The site on this gene transfer agent family protein poses a mixed chemical problem: nonpolar side chains from helices and strands lie beside a loop rich in proline and charged residues. A binder, here a nanobody, has to cover greasy surface without stranding nearby charges away from water. All structures and binding outcomes below are computed predictions, and none comes from an assay.

Target sequence: MSLCAIDLEWGDGTYTFALPIAQLEELQRICDAGPMVIAERLRHGIWKIEDVHATMRLGLIGGGMAPVDAMRLVKTYVHDRPWGESALPALAVISAALFGKPDEPVGKSPADGEESVPPAQTESSTSETSTASAA

Starting nanobody: QVQLQESGGGVVGPGGSLRLACAFSGRGASSLSVAWFRQTPGEERDFVAAIRPRDGATSYGDFVEGRFTITRDNAKNTVNLQMNFLKPEDTADYYCAAGLYASSPGFVGYWGQGTQVTVSS

In silico complex, binder last:
Amino acid sequence: MSLCAIDLEWGDGTYTFALPIAQLEELQRICDAGPMVIAERLRHGIWKIEDVHATMRLGLIGGGMAPVDAMRLVKTYVHDRPWGESALPALAVISAALFGKPDEPVGKSPADGEESVPPAQTESSTSETSTASAA
Amino acid sequence: QVQLQESGGGVVGPGGSLRLACAFSGRGASSLSVAWFRQTPGEERDFVAAIRPRDGATSYGDFVEGRFTITRDNAKNTVNLQMNFLKPEDTADYYCAAGLYASSPGFVGYWGQGTQVTVSS
């Protein structure tokens, strides 16, 4: 299993994305920028369209999808939808290549039950100190 | 398109408490994981706590040791970090972060501007 592959819920299901060296080199050529620059553009909302659709397409291919199938998905879920919807997925794909898969949060049991007291019980009475803003 | 604004930072003595708030807005913001990070000058940002949007699952950095609690109120579009038993080591700029995975800085898509917490002896 590649340390740089990541599974994302995207489009109509869960897909595996990875950017091995062949895909990273092609991405760098298409976007005319190194992967770190592409990631920064995605992060700051100043991305080019190639930063989004090429990252998703090449990520699918690098994750094992046939190129024709990757293109079909990208047409459906990137080209035919608001492009901003894929910006965070694209950031996740390239960040996995740059930094490895994210560690899942090591949560201590909150998901197993309603761990914290339901907000209705404590939230309203203790949080009325609204004047604490330092802004 | 998502915007985050922190508040609640300040100066407290050791053993004190502070409650940080992160107001989030923008299309899709309520569907993102939200996390708190902290940073001291010259160092990388350290993960403090995260909360997922769907199941509300939380996670904490090891140094938290049960002292902090992250909560989320989607009706008010806020995420809060209750910080108890503060130590001088907790002195840092605290940042709200949001993304598909918020526990790693490289996966964060949106950062707030930060709020300073100072624990002085």
């Amino acid at each position: 299993m590649s340390l740089c592959a990541i599974d994302l819920e995207w489009g109509d299901g869960t897909y595996t994305f990875a950017l091995p060296i062949a895909q990273l080199e092609e991405l760098q050529r298409i976007c005319d920028a190194g992967p770190m620059v592409i990631a920064e553009r995605l992060r700051h909302g100043i991305w080019k369209i190639e930063d989004v659709h090429a990252t998703m397409r090449l990520g699918l291919i690098g994750g094992g999808m046939a190129p024709v199938d990757a293109m079909r998905l990208v047409k459906t879920y990137v080209h035919d939808r608001p492009w901003g919807e894929s910006a965070l997925p694209a950031l996740a794909v390239i960040s996995a290549a740059l930094f490895g898969k994210p560690d899942e949060p090591v949560g201590k049991s909150p998901a197993d039950g309603e761990e914290s007291v339901p907000p209705a019980q404590t939230e309203s009475s203790t949080s009325e100190t609204s004047t604490a803003s330092a802004a | 398109q998502v915007q985050l604004q922190e508040s609640g930072g300040g100066v407290v003595g050791p053993g004190g408490s502070l409650r940080l708030a992160c107001a989030f807005s923008g299309r899709g913001a309520s569907s993102l994981s939200v996390a708190w990070f902290r940073q001291t000058p010259g160092e990388e940002r350290d993960f403090v706590a995260a909360i997922r949007p769907r199941d509300g699952a939380t996670s904490y950095g090891d140094f938290v040791e049960g002292r902090f609690t992250i909560t989320r109120d989607n009706a008010k579009n806020t995420v809060n970090l209750q910080m108890n038993f503060l130590k001088p080591e907790d002195t840092a700029d605290y940042y709200c972060a949001a993304g598909l995975y918020a526990s790693s800085p490289g996966f964060v898509g949106y950062w707030g501007q930060g709020t300073q917490v100072t624990v002085s002896s």

Residues are numbered sequentially along each chain, not by an antibody scheme. Each candidate makes one change to the template, the best design so far.

## Candidate 1: G99M

Binder G99, in CDR3, only grazes target L88. Compared with the template, the binder carrying G99M shows a large loss of predicted affinity. No reliable pose emerges, so the cause is uncertain, but the loop may lack room for methionine.

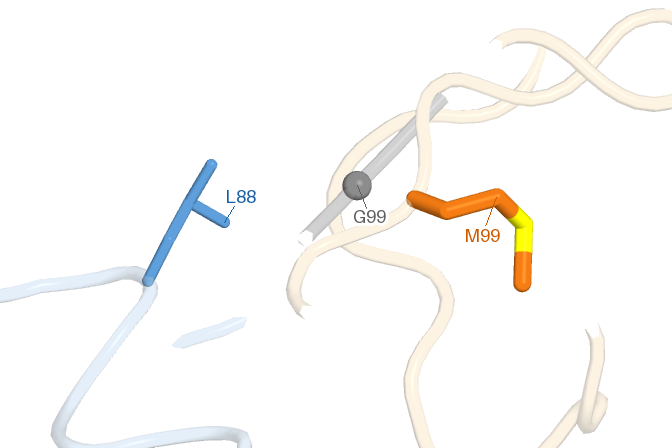
G99M laid onto the earlier design's pose, with the old residue gray, the new side chain orange and target L88 blue. These views use one predicted model apiece and draw its polar contacts as dashes; a bond that most other predictions lack is treated as absent in the text.

## Candidate 2: Y101V

Binder Y101, in CDR3, rests against target I6, L8 and P102 and hydrogen-bonds to the D7 backbone. With Y101V in place, the binder is predicted to roughly match the template, which stays. In a shifted pose, valine meets target P102, E104 and V106, while binder R52 gains target P105. These loop contacts may offset the lost ones.

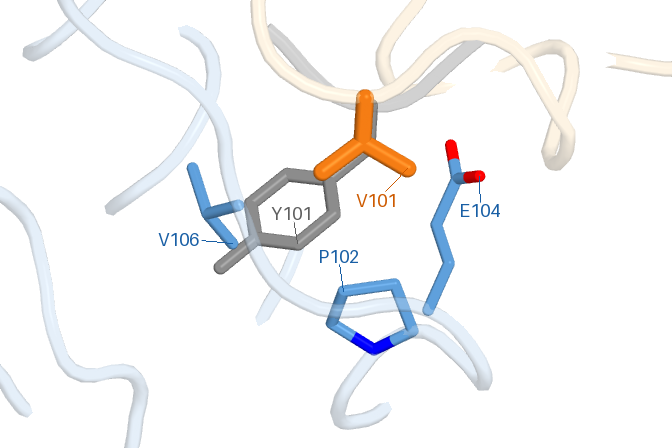
Y101V with target P102, E104 and V106, the old binder laid onto the new pose.

## Candidate 3: L32S

Binder L32, in CDR1, lies against target L88. Following L32S, the binder is expected to bind far less tightly. It cannot be placed with confidence, perhaps because small, polar serine makes a poor partner for the target's leucine.

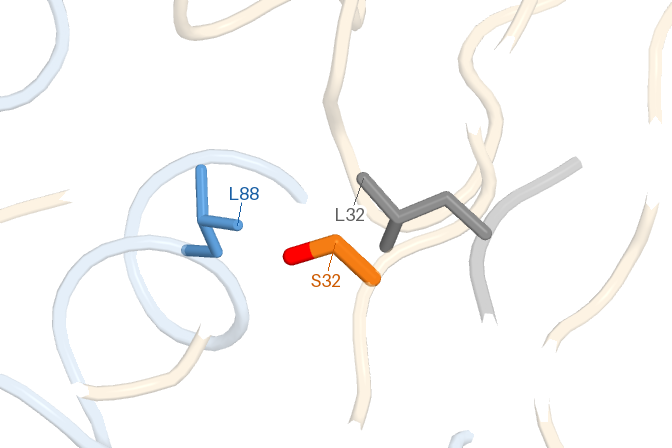
L32S with target L88.

## Candidate 4: S103T

Binder S103, in CDR3, brushes target D103 and P105. The computed verdict on S103T is essentially unchanged binding, so the template stays. Threonine skims only D103, and the pose shifts. Binder R52 gains target P105, while binder Y101 loses its bond to target D7 and binder F107 leaves target I6, plausibly an even trade.

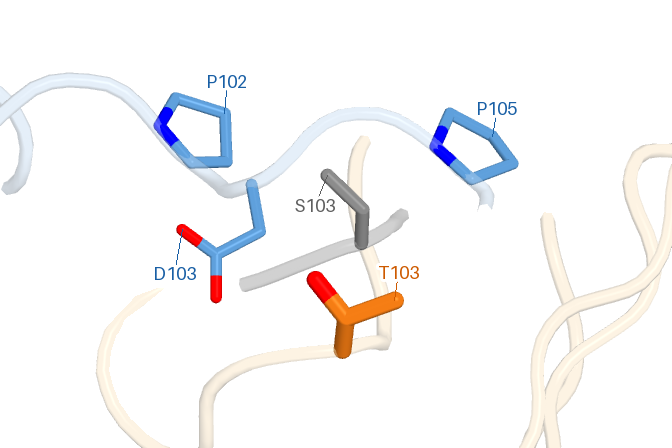
S103T with target P102, D103 and P105.

## Candidate 5: Y101F

Y101F removes the hydroxyl from the binder tyrosine that contacts target I6, L8, P102 and the D7 backbone. Predicted binding after Y101F is stronger, and this becomes the template. The hydrogen bond goes, but in a shifted pose the ring keeps its other partners and adds target A92 and E104. This largely nonpolar patch seems to reward ring contact over that bond.

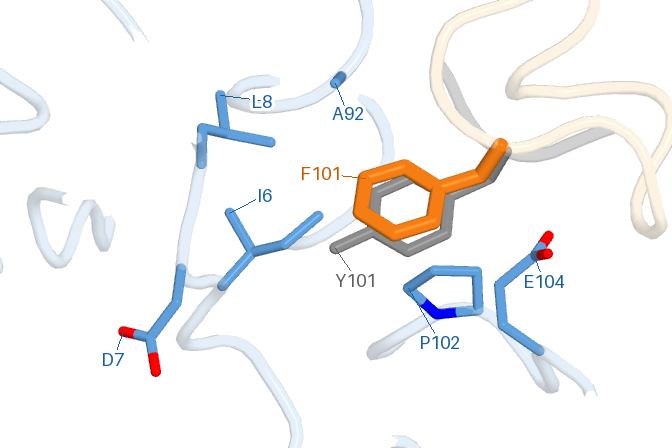
Y101F with target I6, D7, L8, A92, P102 and E104, the old binder laid onto the new pose.

## Candidate 6: F101G

Binder F101 touches target I6, L8, A92, P102 and E104. After F101G, the modelled binder likely binds more loosely. Glycine holds no lasting contact, the pose shifts, and binder R52 leaves target V106. Uncovering the nonpolar patch is the probable cost.

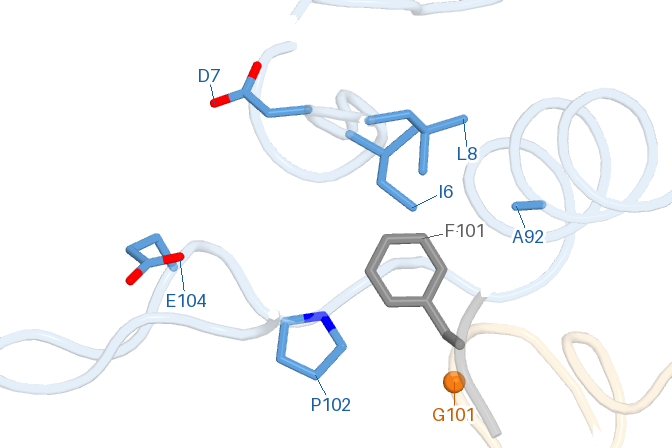
F101G with target I6, D7, L8, A92, P102 and E104.

## Candidate 7: P105N

Binder P105, in CDR3, has no persistent target contact. Compared with the template, the binder carrying P105N shows a large loss of computed affinity. Asparagine finds no partner either, yet the binder adopts a different pose. Contacts do not explain this; proline's rigid backbone may hold CDR3 in shape.

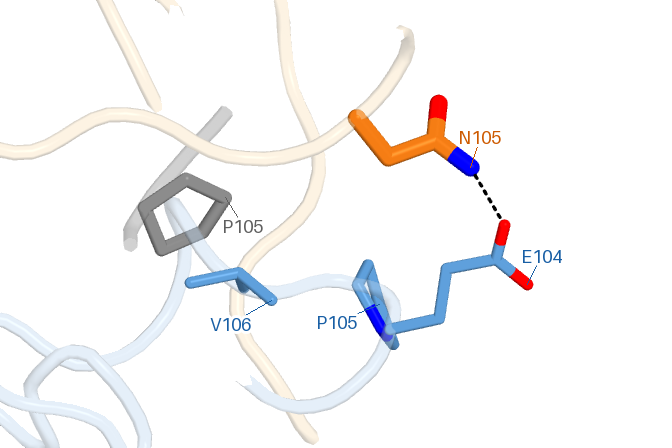
Binder P105N with target E104, P105 and V106, the old binder laid onto the new pose.

## Candidate 8: L32P

This change replaces the binder leucine that meets target L88. With L32P in place, the binder is predicted to underperform the template. The pose shifts and proline makes no stable contact, suggesting that it lacks the reach or bends CDR1 away.

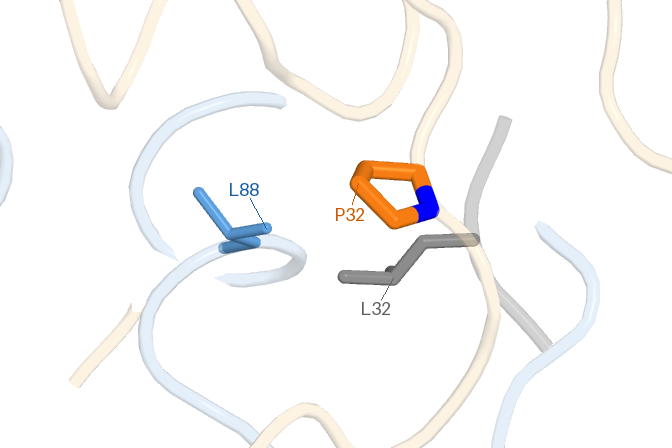
L32P with target L88.

## Candidate 9: L32Y

Here an aromatic ring replaces binder L32 beside target L88. Following L32Y, the binder is expected to bind less tightly. Tyrosine still meets L88, but the pose shifts and binder R52 loses target V106. Taken with serine and proline, this suggests that leucine's size and shape matter along with its nonpolar character.

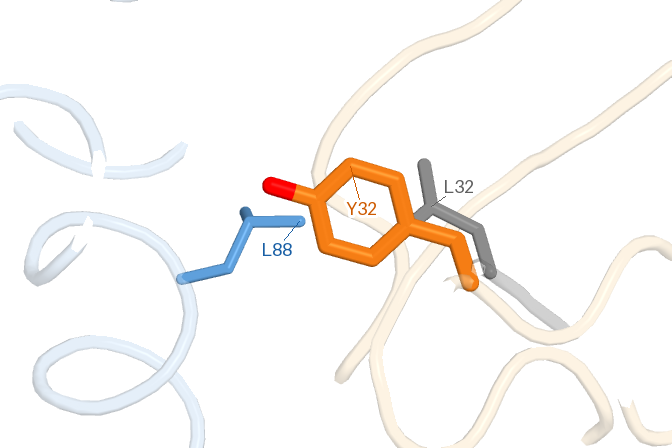
L32Y with target L88.

## Candidate 10: D55E

Binder D55, in CDR2, makes no sustained contact with the target. The computed verdict on D55E is improved binding, and the change joins Y101F in the template. Glutamate lightly brushes target P105, V106 and G107. As the pose shifts, binder R52 trades target V106 for a salt bridge with target E104, which also gains a hydrogen bond from binder S33. The benefit may therefore be mostly indirect, through better pairing of that charge.

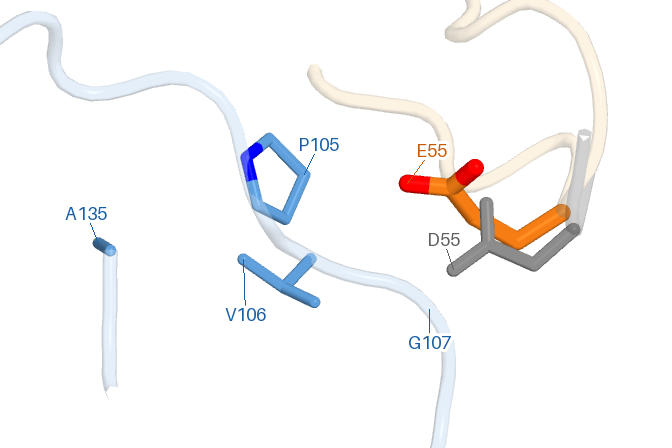
D55E with target P105, V106, G107 and A135.

## Candidate 11: F101L

In this template, binder F101 contacts target I6, L8, P102 and E104. Predicted binding after F101L is much weaker. Like valine, leucine meets target P102, E104 and V106 but misses I6 and L8. The pose shifts, and binder S103 stops resting against target E104. A ring seems necessary to reach the strand, though contacts alone do not explain why leucine costs more than glycine does in the previous template.

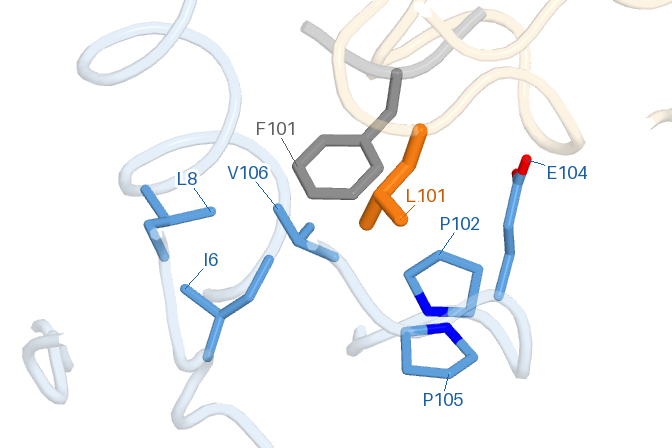
F101L with target I6, L8, P102, E104, P105 and V106.

## Candidate 12: G106Y

Binder G106, in CDR3, hydrogen-bonds through its backbone to target R43 and S95. After G106Y, the modelled binder likely binds tighter, and the change enters the template. The S95 bond remains, the R43 bond goes, and the new ring lies against target F99. That aromatic contact probably outweighs the lost bond.

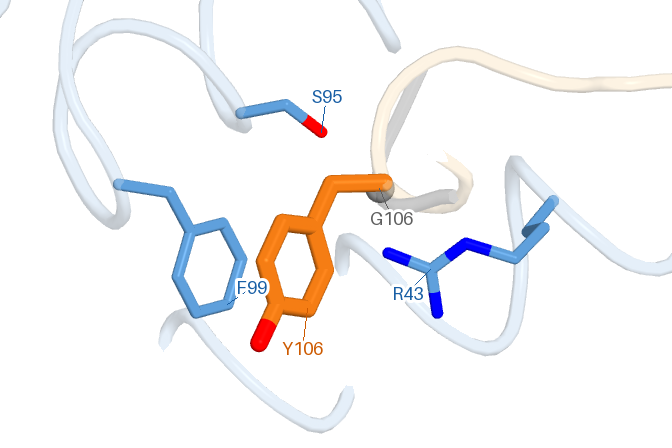
G106Y with target R43, S95 and F99.

## Candidate 13: A102L

Binder A102, in CDR3, makes a backbone hydrogen bond to target E104. Compared with the template, the binder carrying A102L shows a steep loss of predicted affinity. The pose is different, the bond is gone, and leucine only grazes E104. Its bulk may prevent the backbone's close approach.

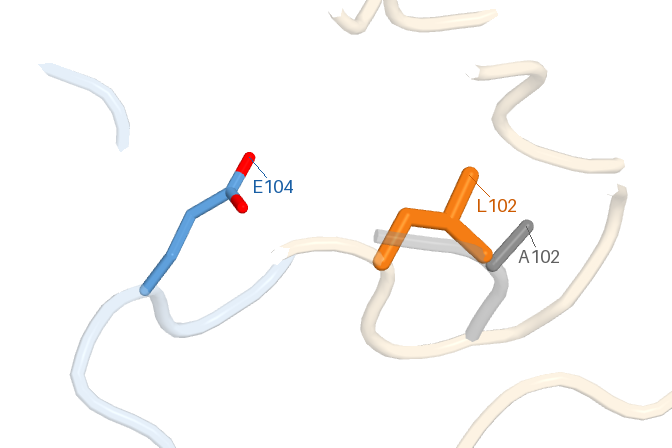
A102L with target E104.

## Candidate 14: S33I

Binder S33, in CDR1, hydrogen-bonds to target E104. With S33I in place, the binder is predicted to fall far short of the template. Isoleucine finds no steady partner. In the shifted pose, binder R52 loses its packing and salt bridge with E104, and binder F101 loses target V106. Binder S103 gains a bond to the target D103 backbone, apparently too little to make up for the disruption around E104.

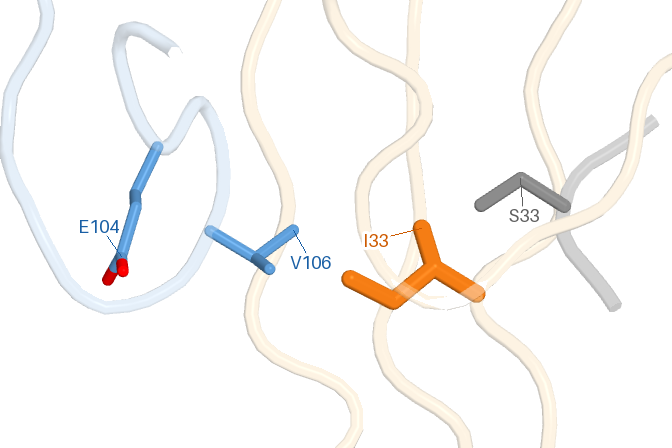
S33I with target E104 and V106.

## Candidate 15: G109W

Binder G109, in CDR3, has glancing contact with target R43, L88 and L91. Following G109W, the binder is expected to bind far less tightly. No dependable pose results; tryptophan may be too large to fit against these helical residues.

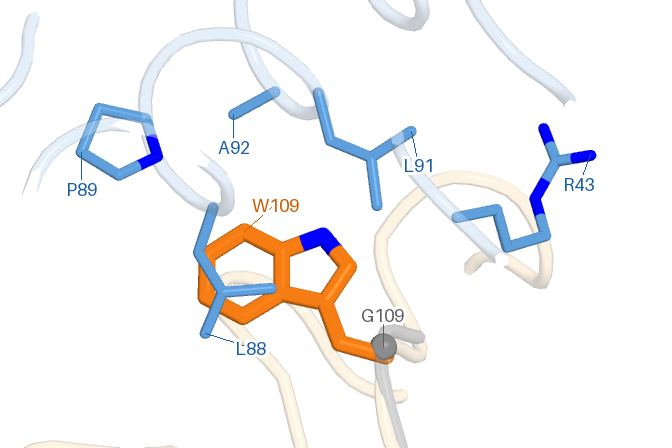
G109W laid onto the earlier design's pose, with target R43, L88, P89, L91 and A92.

## The resulting design

The best design carries Y101F+D55E+G106Y. It is predicted to bind far better than the starting nanobody, and its interface is modelled with confidence.

Final sequence: QVQLQESGGGVVGPGGSLRLACAFSGRGASSLSVAWFRQTPGEERDFVAAIRPREGATSYGDFVEGRFTITRDNAKNTVNLQMNFLKPEDTADYYCAAGLFASSPYFVGYWGQGTQVTVSS

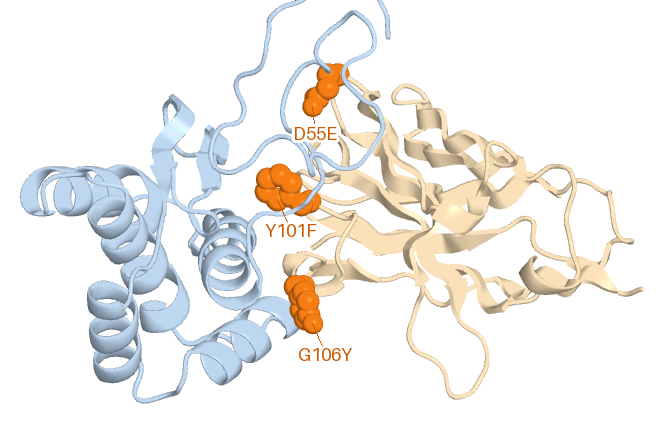
The whole final complex, with the target pale blue, the binder pale orange and the side chains that differ from the start as orange spheres.

The predictions favor a nonpolar core built around CDR3. Phenylalanine at binder position 101 spans target I6, L8, A92 and the loop from P102 to V106. Tyrosine at binder 106 reaches target F99, and leucine at binder 32 suits target L88. Binder L100, F107 and Y110 cover more helical surface, and binder R54 pairs with target E9, though no candidate tests these positions.

They also favor polar partners around target E104: the binder's S33 and S103 hydroxyls, its R52 charge, and its backbone at 102 and 103. Glutamate at binder 55 appears to support this arrangement.

The predictions argue against bulk at binder G99, A102 and G109, replacing binder P105 with asparagine, making position 33 nonpolar, or giving up the F101 ring. Added size seems to pay only where there is room and a partner within reach, as at position 106.